# Recognition of a KaiB domain-containing protein by a nanobody

Target, a bacterial KaiB domain-containing protein: MCKQYQLKLYVTGDTPRSQRAIANLYRICDQELPGQYQITVIDVTKSPQLAEAEHILVTPTLIKEFPNPVQRIVGDLSDTETVLWGLNIGISFKQD

Starting nanobody, numbered sequentially along its chain: QVKLQQSGGGLVQPGGSLRLSCAASESIRGFLAMGWYRQAPGNQRELVATIFSDLPPDYADSVKGRFTISRDNAKNTVYLQMNNLEPGDTAVYYCNLKVLRSGLRVDPYWGQGTQVTVSS

Predicted complex (target, then binder):
């Protein structure tokens, strides 16, 4: 099995803001991680226990659960480089 | 199930133009996202252009100013107009449409791919 990014996106309701974040995430993943990702979208109004367990204080919040390290970012995910950097996506080992 | 039918590829000289089409089997009016991706031999698939809901189109830097994505909701079709083609644009081009379903599940649909070849 190839490496697979496991991503959870927490949103509040089915709103234009939530749809924009979802669309941005899929765009970034289709470009940067083609065939190498799994996205789960969690509506905090329908799964409050999951949001509480993860300490979700604002939405949208994106959590990369795999691969390590686990990292998260908040916002509408409109800037590809911010998302990639914030979650260490596509970062190879760098030797200075 | 949404079915996508692509057309419009082919062989063209540098500087030429092509228009790719991607016709959907049902209305695209409410789709979450519509886009074009390409893959050259030995490379990963890359995003070329995309339309998200009602936001302005977004383009890869390598095609900005040369390519234009558009849609015709009456024909359920997404287009990619490609101008000033370069040999580096040679690839198989895929359309991708994403439908947002109840429960915020996203269903992606991919076209069959069409070859674009830019050579002298």
């Amino acid at each position: 099995m190839c490496k697979q990014y496991q991503l959870k996106l927490y949103v509040t309701g089915d709103t234009p803001r939530s749809q924009r974040a979802i669309a941005n995430l899929y765009r970034i993943c289709d470009q940067e991680l083609p065939g190498q990702y799994q996205i789960t979208v969690i509506d905090v109004t329908k799964s409050p226990q999951l949001a509480e367990a993860e300490h979700i204080l604002v939405t949208p919040t994106l959590i990369k659960e795999f691969p390590n390290p686990v990292q998260r970012i908040v916002g509408d995910l409109s800037d590809t480089e911010t998302v990639l950097w914030g979650l260490n996506i596509g970062i190879s080992f760098k030797q200075d | 199930q949404v079915k996508l039918q692509q057309s419009g590829g082919g062989l063209v000289q540098p500087g030429g133009s092509l228009r790719l089409s991607c016709a959907a089997s049902e209305s695209i009016r409410g789709f979450l996202a519509m886009g074009w991706y390409r893959q050259a031999p030995g490379n990963q698939r890359e995003l070329v252009a995309t339309i998200f809901s009602d936001l302005p189109p977004d383009y890869a830097d390598s095609v900005k100013g040369r390519f234009t994505i558009s849609r015709d909701n009456a024909k359920n079709t997404v287009y990619l107009q490609m101008n000033n083609l370069e040999p580096g644009d040679t690839a198989v081009y895929y359309c991708n449409l994403k439908v947002l379903r109840s429960g915020l599940r996203v269903d992606p649909y991919w076209g069959q791919g069409t070859q674009v070849t830019v050579s002298s």

All structures and outcomes here were computed rather than measured, and reflect how a structure prediction model judged each variant's interface.

## Round 1

Together, L32A, F52V and L55I made the nanobody far less likely to bind, by the model. Its Leu32 had rested against target Gln19 and Ala23, its Phe52 against Ala23 and Arg27, and its Leu55 against Arg20. The variant could not be placed reliably, perhaps because two smaller side chains left this target helix poorly covered. The starting design remained the current lead.

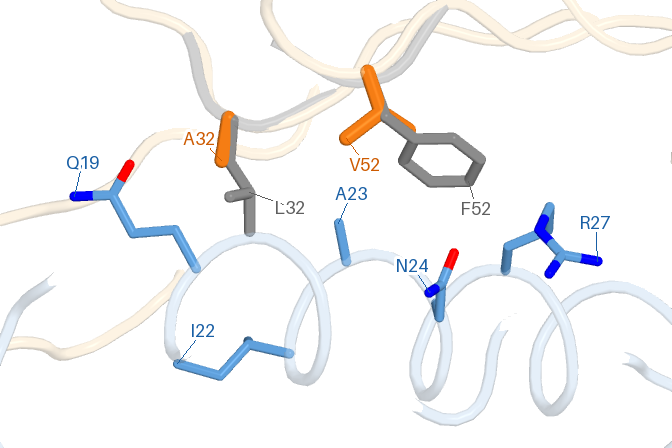
F52V and L32A overlaid on the earlier pose, with old side chains gray, new ones orange, and target residues including Gln19, Ala23 and Arg27 blue. Only one of the repeated predictions is pictured each time, with dashes for its possible hydrogen bonds; a bond that most other predictions lack is treated as absent in the text.

## Round 2

The model rated L32I, T50W, L104K and V106S much less likely to bind and found no dependable pose. Binder Leu104 had lain against target Asp14, Ile22 and Val41, and binder Val106 against target Tyr26. Polar replacements may suit these largely nonpolar partners poorly.

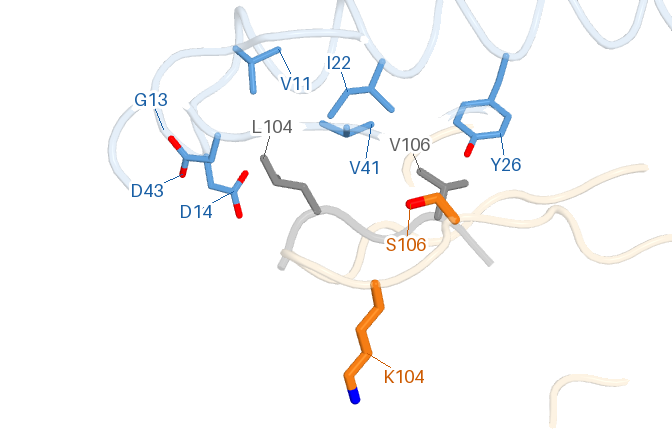
L104K and V106S on the earlier pose, with target Asp14, Ile22, Tyr26 and Val41.

## Round 3

With L32Q, D58G and N96D, predicted binding became far less likely. Binder Asp58 and Asn96 had only grazed target Arg27 and Asp30, respectively. The new complex was uncertain, but an acid near target Asp30 or an amide beside target Ala23 could be unfavorable.

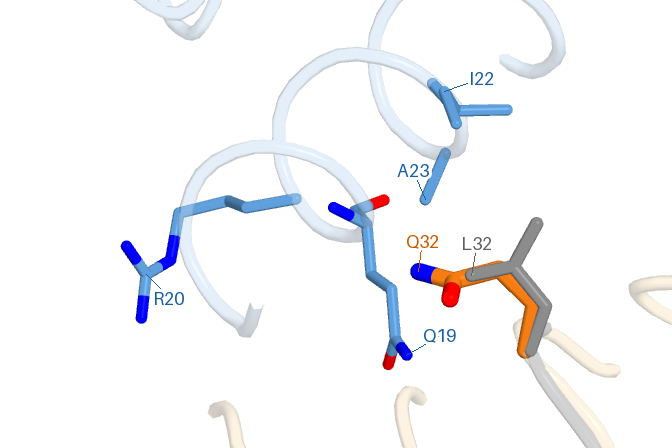
L32Q superimposed on the earlier pose, near target Gln19 and Ala23.

## Round 4

L32G, L55F and L104M left the design much less likely to bind in the model. All three leucines had touched the target, and no trustworthy arrangement emerged without them. Glycine removes a side chain altogether, while the other changes alter nonpolar shape; any could have contributed.

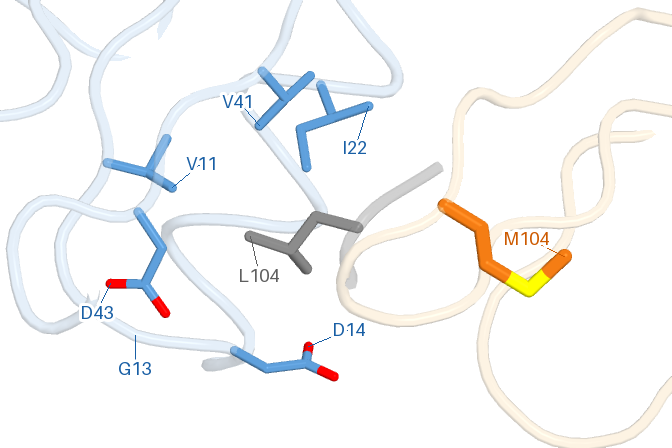
L104M on the earlier pose, among target Asp14, Ile22 and Val41.

## Round 5

Binding was predicted to be far less likely after L32I, L100F and S102G. Binder Leu32 and Leu100 had shared target Gln19, whereas binder Ser102 had no lasting partner. Reshaping both leucines may have spoiled that fit, though the placement was too doubtful to tell.

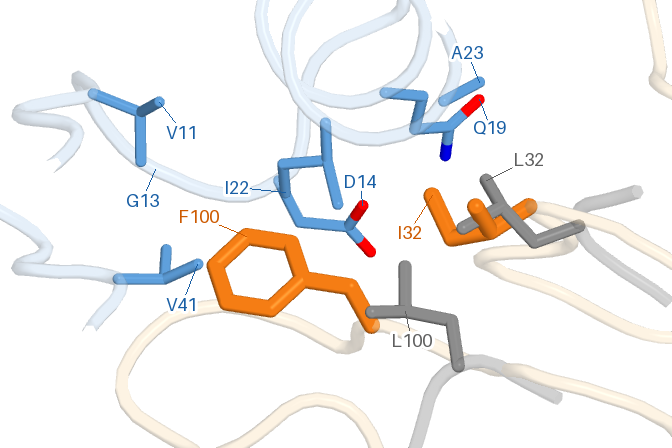
L100F and L32I beside target Gln19, Ile22 and Ala23.

## Round 6

F52Y, L55I, D58S and L104V gave a variant that the model found much less likely to bind. It had no well-defined position on the target. Valine might fall short of target Asp14, Ile22 and Val41, which binder Leu104 had reached, but the changes cannot be separated.

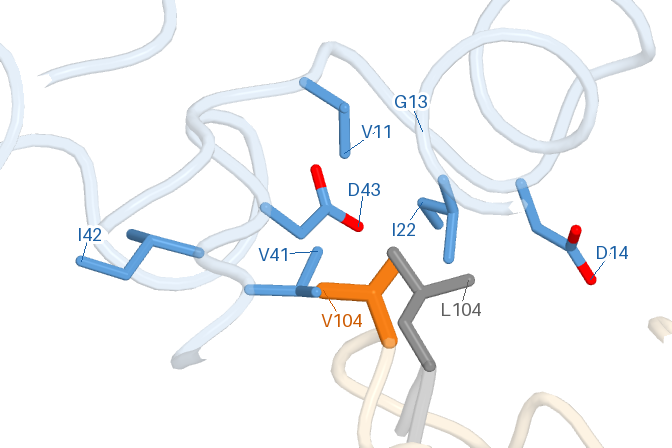
L104V facing target Asp14, Ile22 and Val41.

## Round 7

By the model, L32V, F52Y and D58Y made binding less likely, so the starting design was kept. Binder Val32 met target Ile22 and Ala23 but not Gln19, and binder Tyr52 kept target Arg27 while losing Ala23. These shifts may have outweighed the new contact between binder Tyr58 and target Gln31.

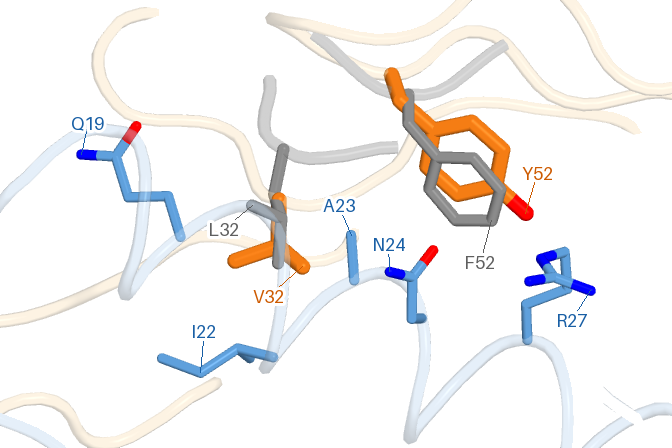
F52Y and L32V alongside target Ile22, Ala23 and Arg27.

## Round 8

Combining D58Y, K98R and L104A made the nanobody far less likely to bind, according to the model, and left its placement unresolved. Binder Lys98 had leaned on target Tyr26 and formed a salt bridge with Asp30. Arginine keeps that charge in a different shape, and alanine removes most of binder Leu104's nonpolar surface; either could have mattered.

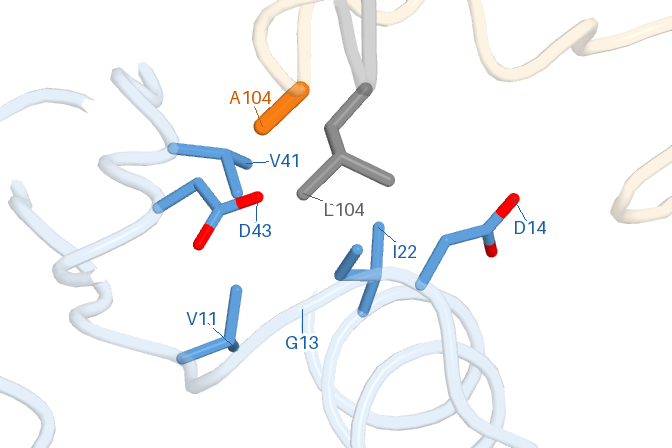
L104A near target Asp14, Ile22 and Val41.

## Round 9

L32F, D58T and L100I made the design more likely to bind, by the model, and it became the current lead. Binder Phe32 kept target Ala23 and exchanged Gln19 for the aromatic Tyr26. Binder Ile100 held target Gln19 and added Ile22, while binder Thr58 merely brushed target Gln31. Added nonpolar contact is a plausible cause, though no single change can be credited.

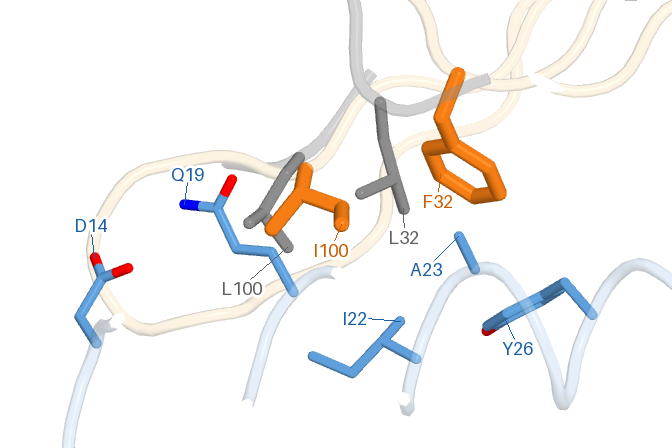
L32F and L100I with target Gln19, Ile22, Ala23 and Tyr26.

## Round 10

After F32L, D54Q and P57I, the model judged binding more likely, and this variant became the current lead. Binder Asp54 had lacked a steady partner, but Gln54 lay against target Pro16 and Arg20 and hydrogen-bonded to Gln19. The longer, neutral side chain may have usefully extended the interface. Binder Leu32 kept target Ala23 but not Tyr26, and position 57 stayed unengaged.

Elsewhere, binder Phe52 shifted contact from target Tyr26 to Ala23, and binder Leu55 from target Arg27 to Arg20. Binder Tyr37 settled against target Asp30, while binder Ile100 lost target Ile22.

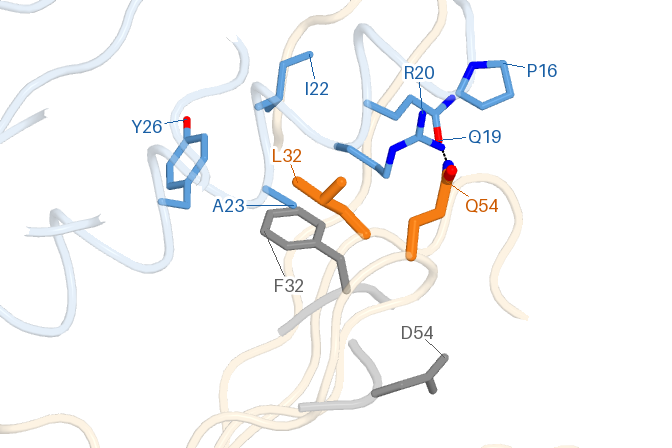
F32L and D54Q beside target Pro16, Gln19, Arg20 and Ala23.

## Round 11

A variant carrying L55H, T58N and V106E was computed to be far less likely to bind. Binder Leu55 had covered target Arg20, Ala23 and Asn24, and binder Val106 had met target Tyr26. Making both polar may have been costly, although no reliable pose was available to show it.

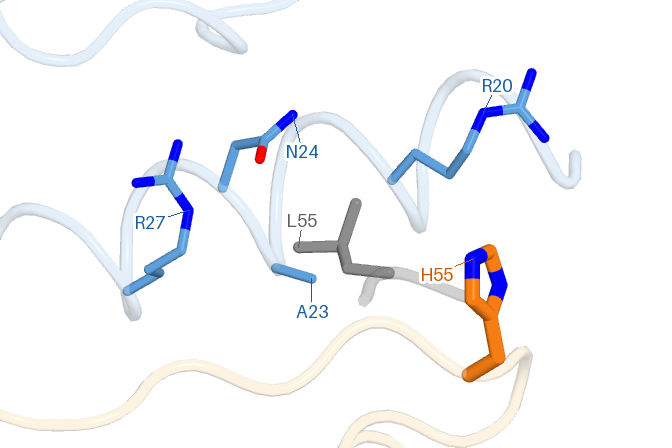
L55H overlaid on the earlier pose, near target Arg20, Ala23 and Asn24.

## Round 12

T58R, Y59K and L104R made modelled binding much less likely, with no settled orientation. Binder Leu104 had spanned target Asp14, Ile22, Val41 and Asp43. The two acids might seem to invite a positive charge, but the arginine here and the earlier lysine suggest that nonpolar fit matters more.

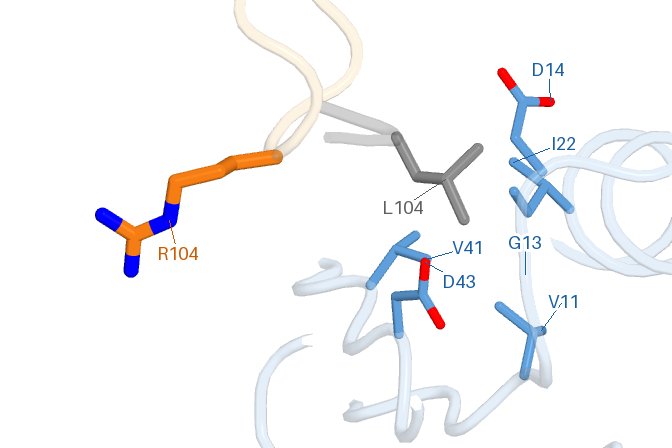
L104R on the earlier pose, with target Asp14, Ile22, Val41 and Asp43.

## Round 13

The model considered L55R, Y59G, K98I and L104F far less likely to bind and could not position the variant with confidence. Isoleucine cannot replace binder Lys98's salt bridge to target Asp30, and binder Arg55 would bring like charge toward target Arg20. Both are possible causes.

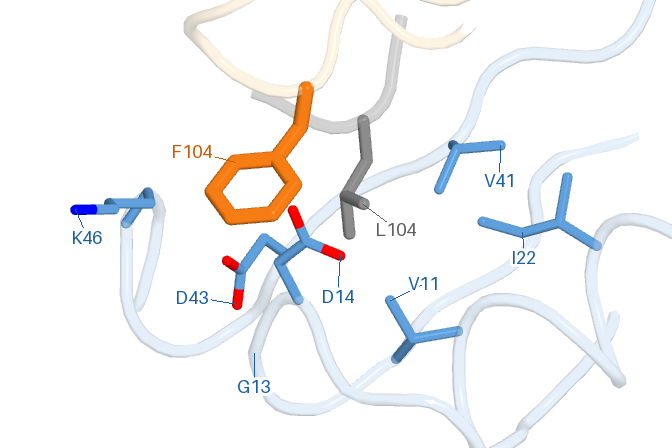
L104F superimposed on the earlier pose, near target Asp14, Val41 and Asp43.

## Round 14

With L55E, T58N, I100W and P108H, the nanobody was much less likely to bind, by the model. Binder Asn58 and His108 hydrogen-bonded to target Gln31 and Tyr26, respectively, and binder Trp100 reached target Gln19 and Ile22. However, binder Glu55 kept none of leucine's contacts, binder Phe52 lost target Ala23, and binder Gln54 lost target Pro16 and its hydrogen bond to Gln19. The new contacts apparently could not offset a looser fit along the helix.

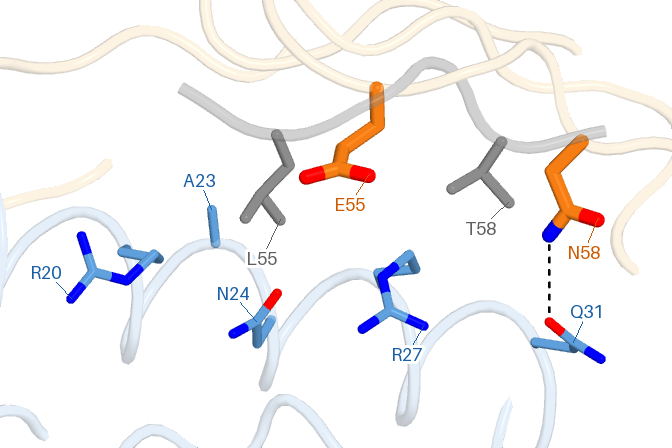
L55E and T58N with target Arg20, Ala23, Asn24 and Gln31.

## Round 15

R29S, T58Y, S102E and P108Q yielded a design predicted to be more likely to bind, which became the current lead. Like the threonine before it, binder Tyr58 lay against target Arg27 and Gln31, but it added a hydrogen bond to Gln31. That may have helped, though Tyr58 had also appeared in rounds 7 and 8 with different companions.

Binder Gln108 only skimmed the target's Tyr26 and Tyr37, and binder positions 29 and 102 remained without steady partners. Binder Leu32 regained target Gln19, binder Gln54 lost its hydrogen bond to that residue, and binder Leu104 lost target Ile22.

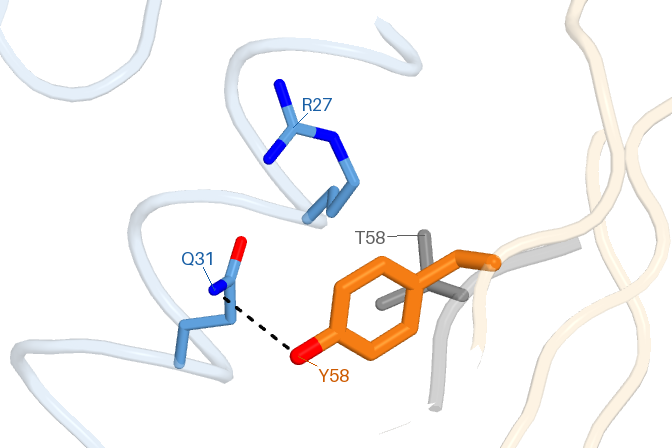
T58Y beside target Arg27 and Gln31.

## Round 16

F52D, L104V and V106N made binding far less likely in the model, and the current lead stood. Binder Phe52 had covered target Ala23 and Arg27. Aspartate could in principle pair with that arginine, but no convincing complex emerged, possibly because all three changes gave up nonpolar surface.

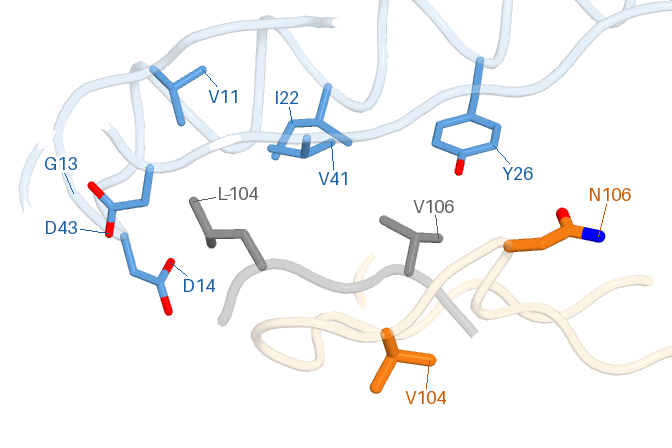
L104V and V106N on the earlier pose, with target Asp14, Tyr26, Val41 and Asp43.

## What the predictions favor

The best design came from round 15 and was, by the model, far more likely to bind than the start. It carried R29S, D54Q, P57I, D58Y, L100I, S102E and P108Q.

Final nanobody: QVKLQQSGGGLVQPGGSLRLSCAASESISGFLAMGWYRQAPGNQRELVATIFSQLPIYYADSVKGRFTISRDNAKNTVYLQMNNLEPGDTAVYYCNLKVIREGLRVDQYWGQGTQVTVSS

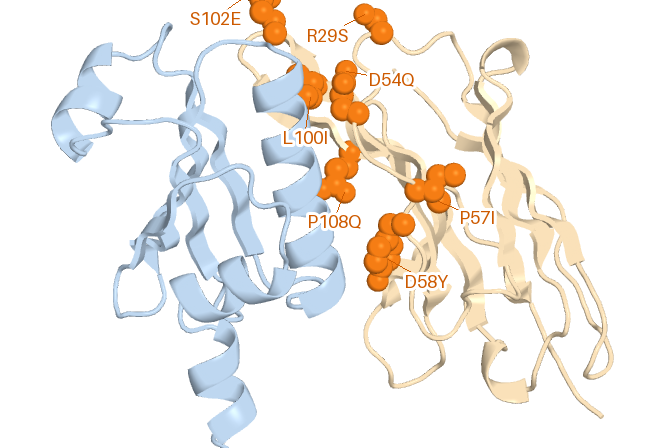
The final complex, with the target pale blue, the binder pale orange, and side chains that differ from the start as orange spheres.

The predictions favor nonpolar cover along the target's helical face. The binder supplies Leu32 for target Gln19 and Ala23, Phe52 for Ala23 and Arg27, Leu55 for Arg20, Ala23 and Asn24, Ile100 for Gln19, and Val106 for Tyr26. Beside the helix, binder Leu104 meets target Asp14, Val41 and Asp43.

They also favor well-placed polar partners: binder Lys98 and Tyr37 for target Asp30, binder Tyr58 for target Arg27 and Gln31, and binder Gln54 for target Pro16 and Arg20. Binder Gln44 adds a framework contact with target Pro34.

They argue against shrinking the nonpolar side chains, making them polar, or disturbing the salt bridge. Every variant replacing binder Leu55, Lys98, Leu104 or Val106 fared far worse, even when a new charge seemed to match a nearby target residue. Because the changes always came in groups, these preferences remain inferences.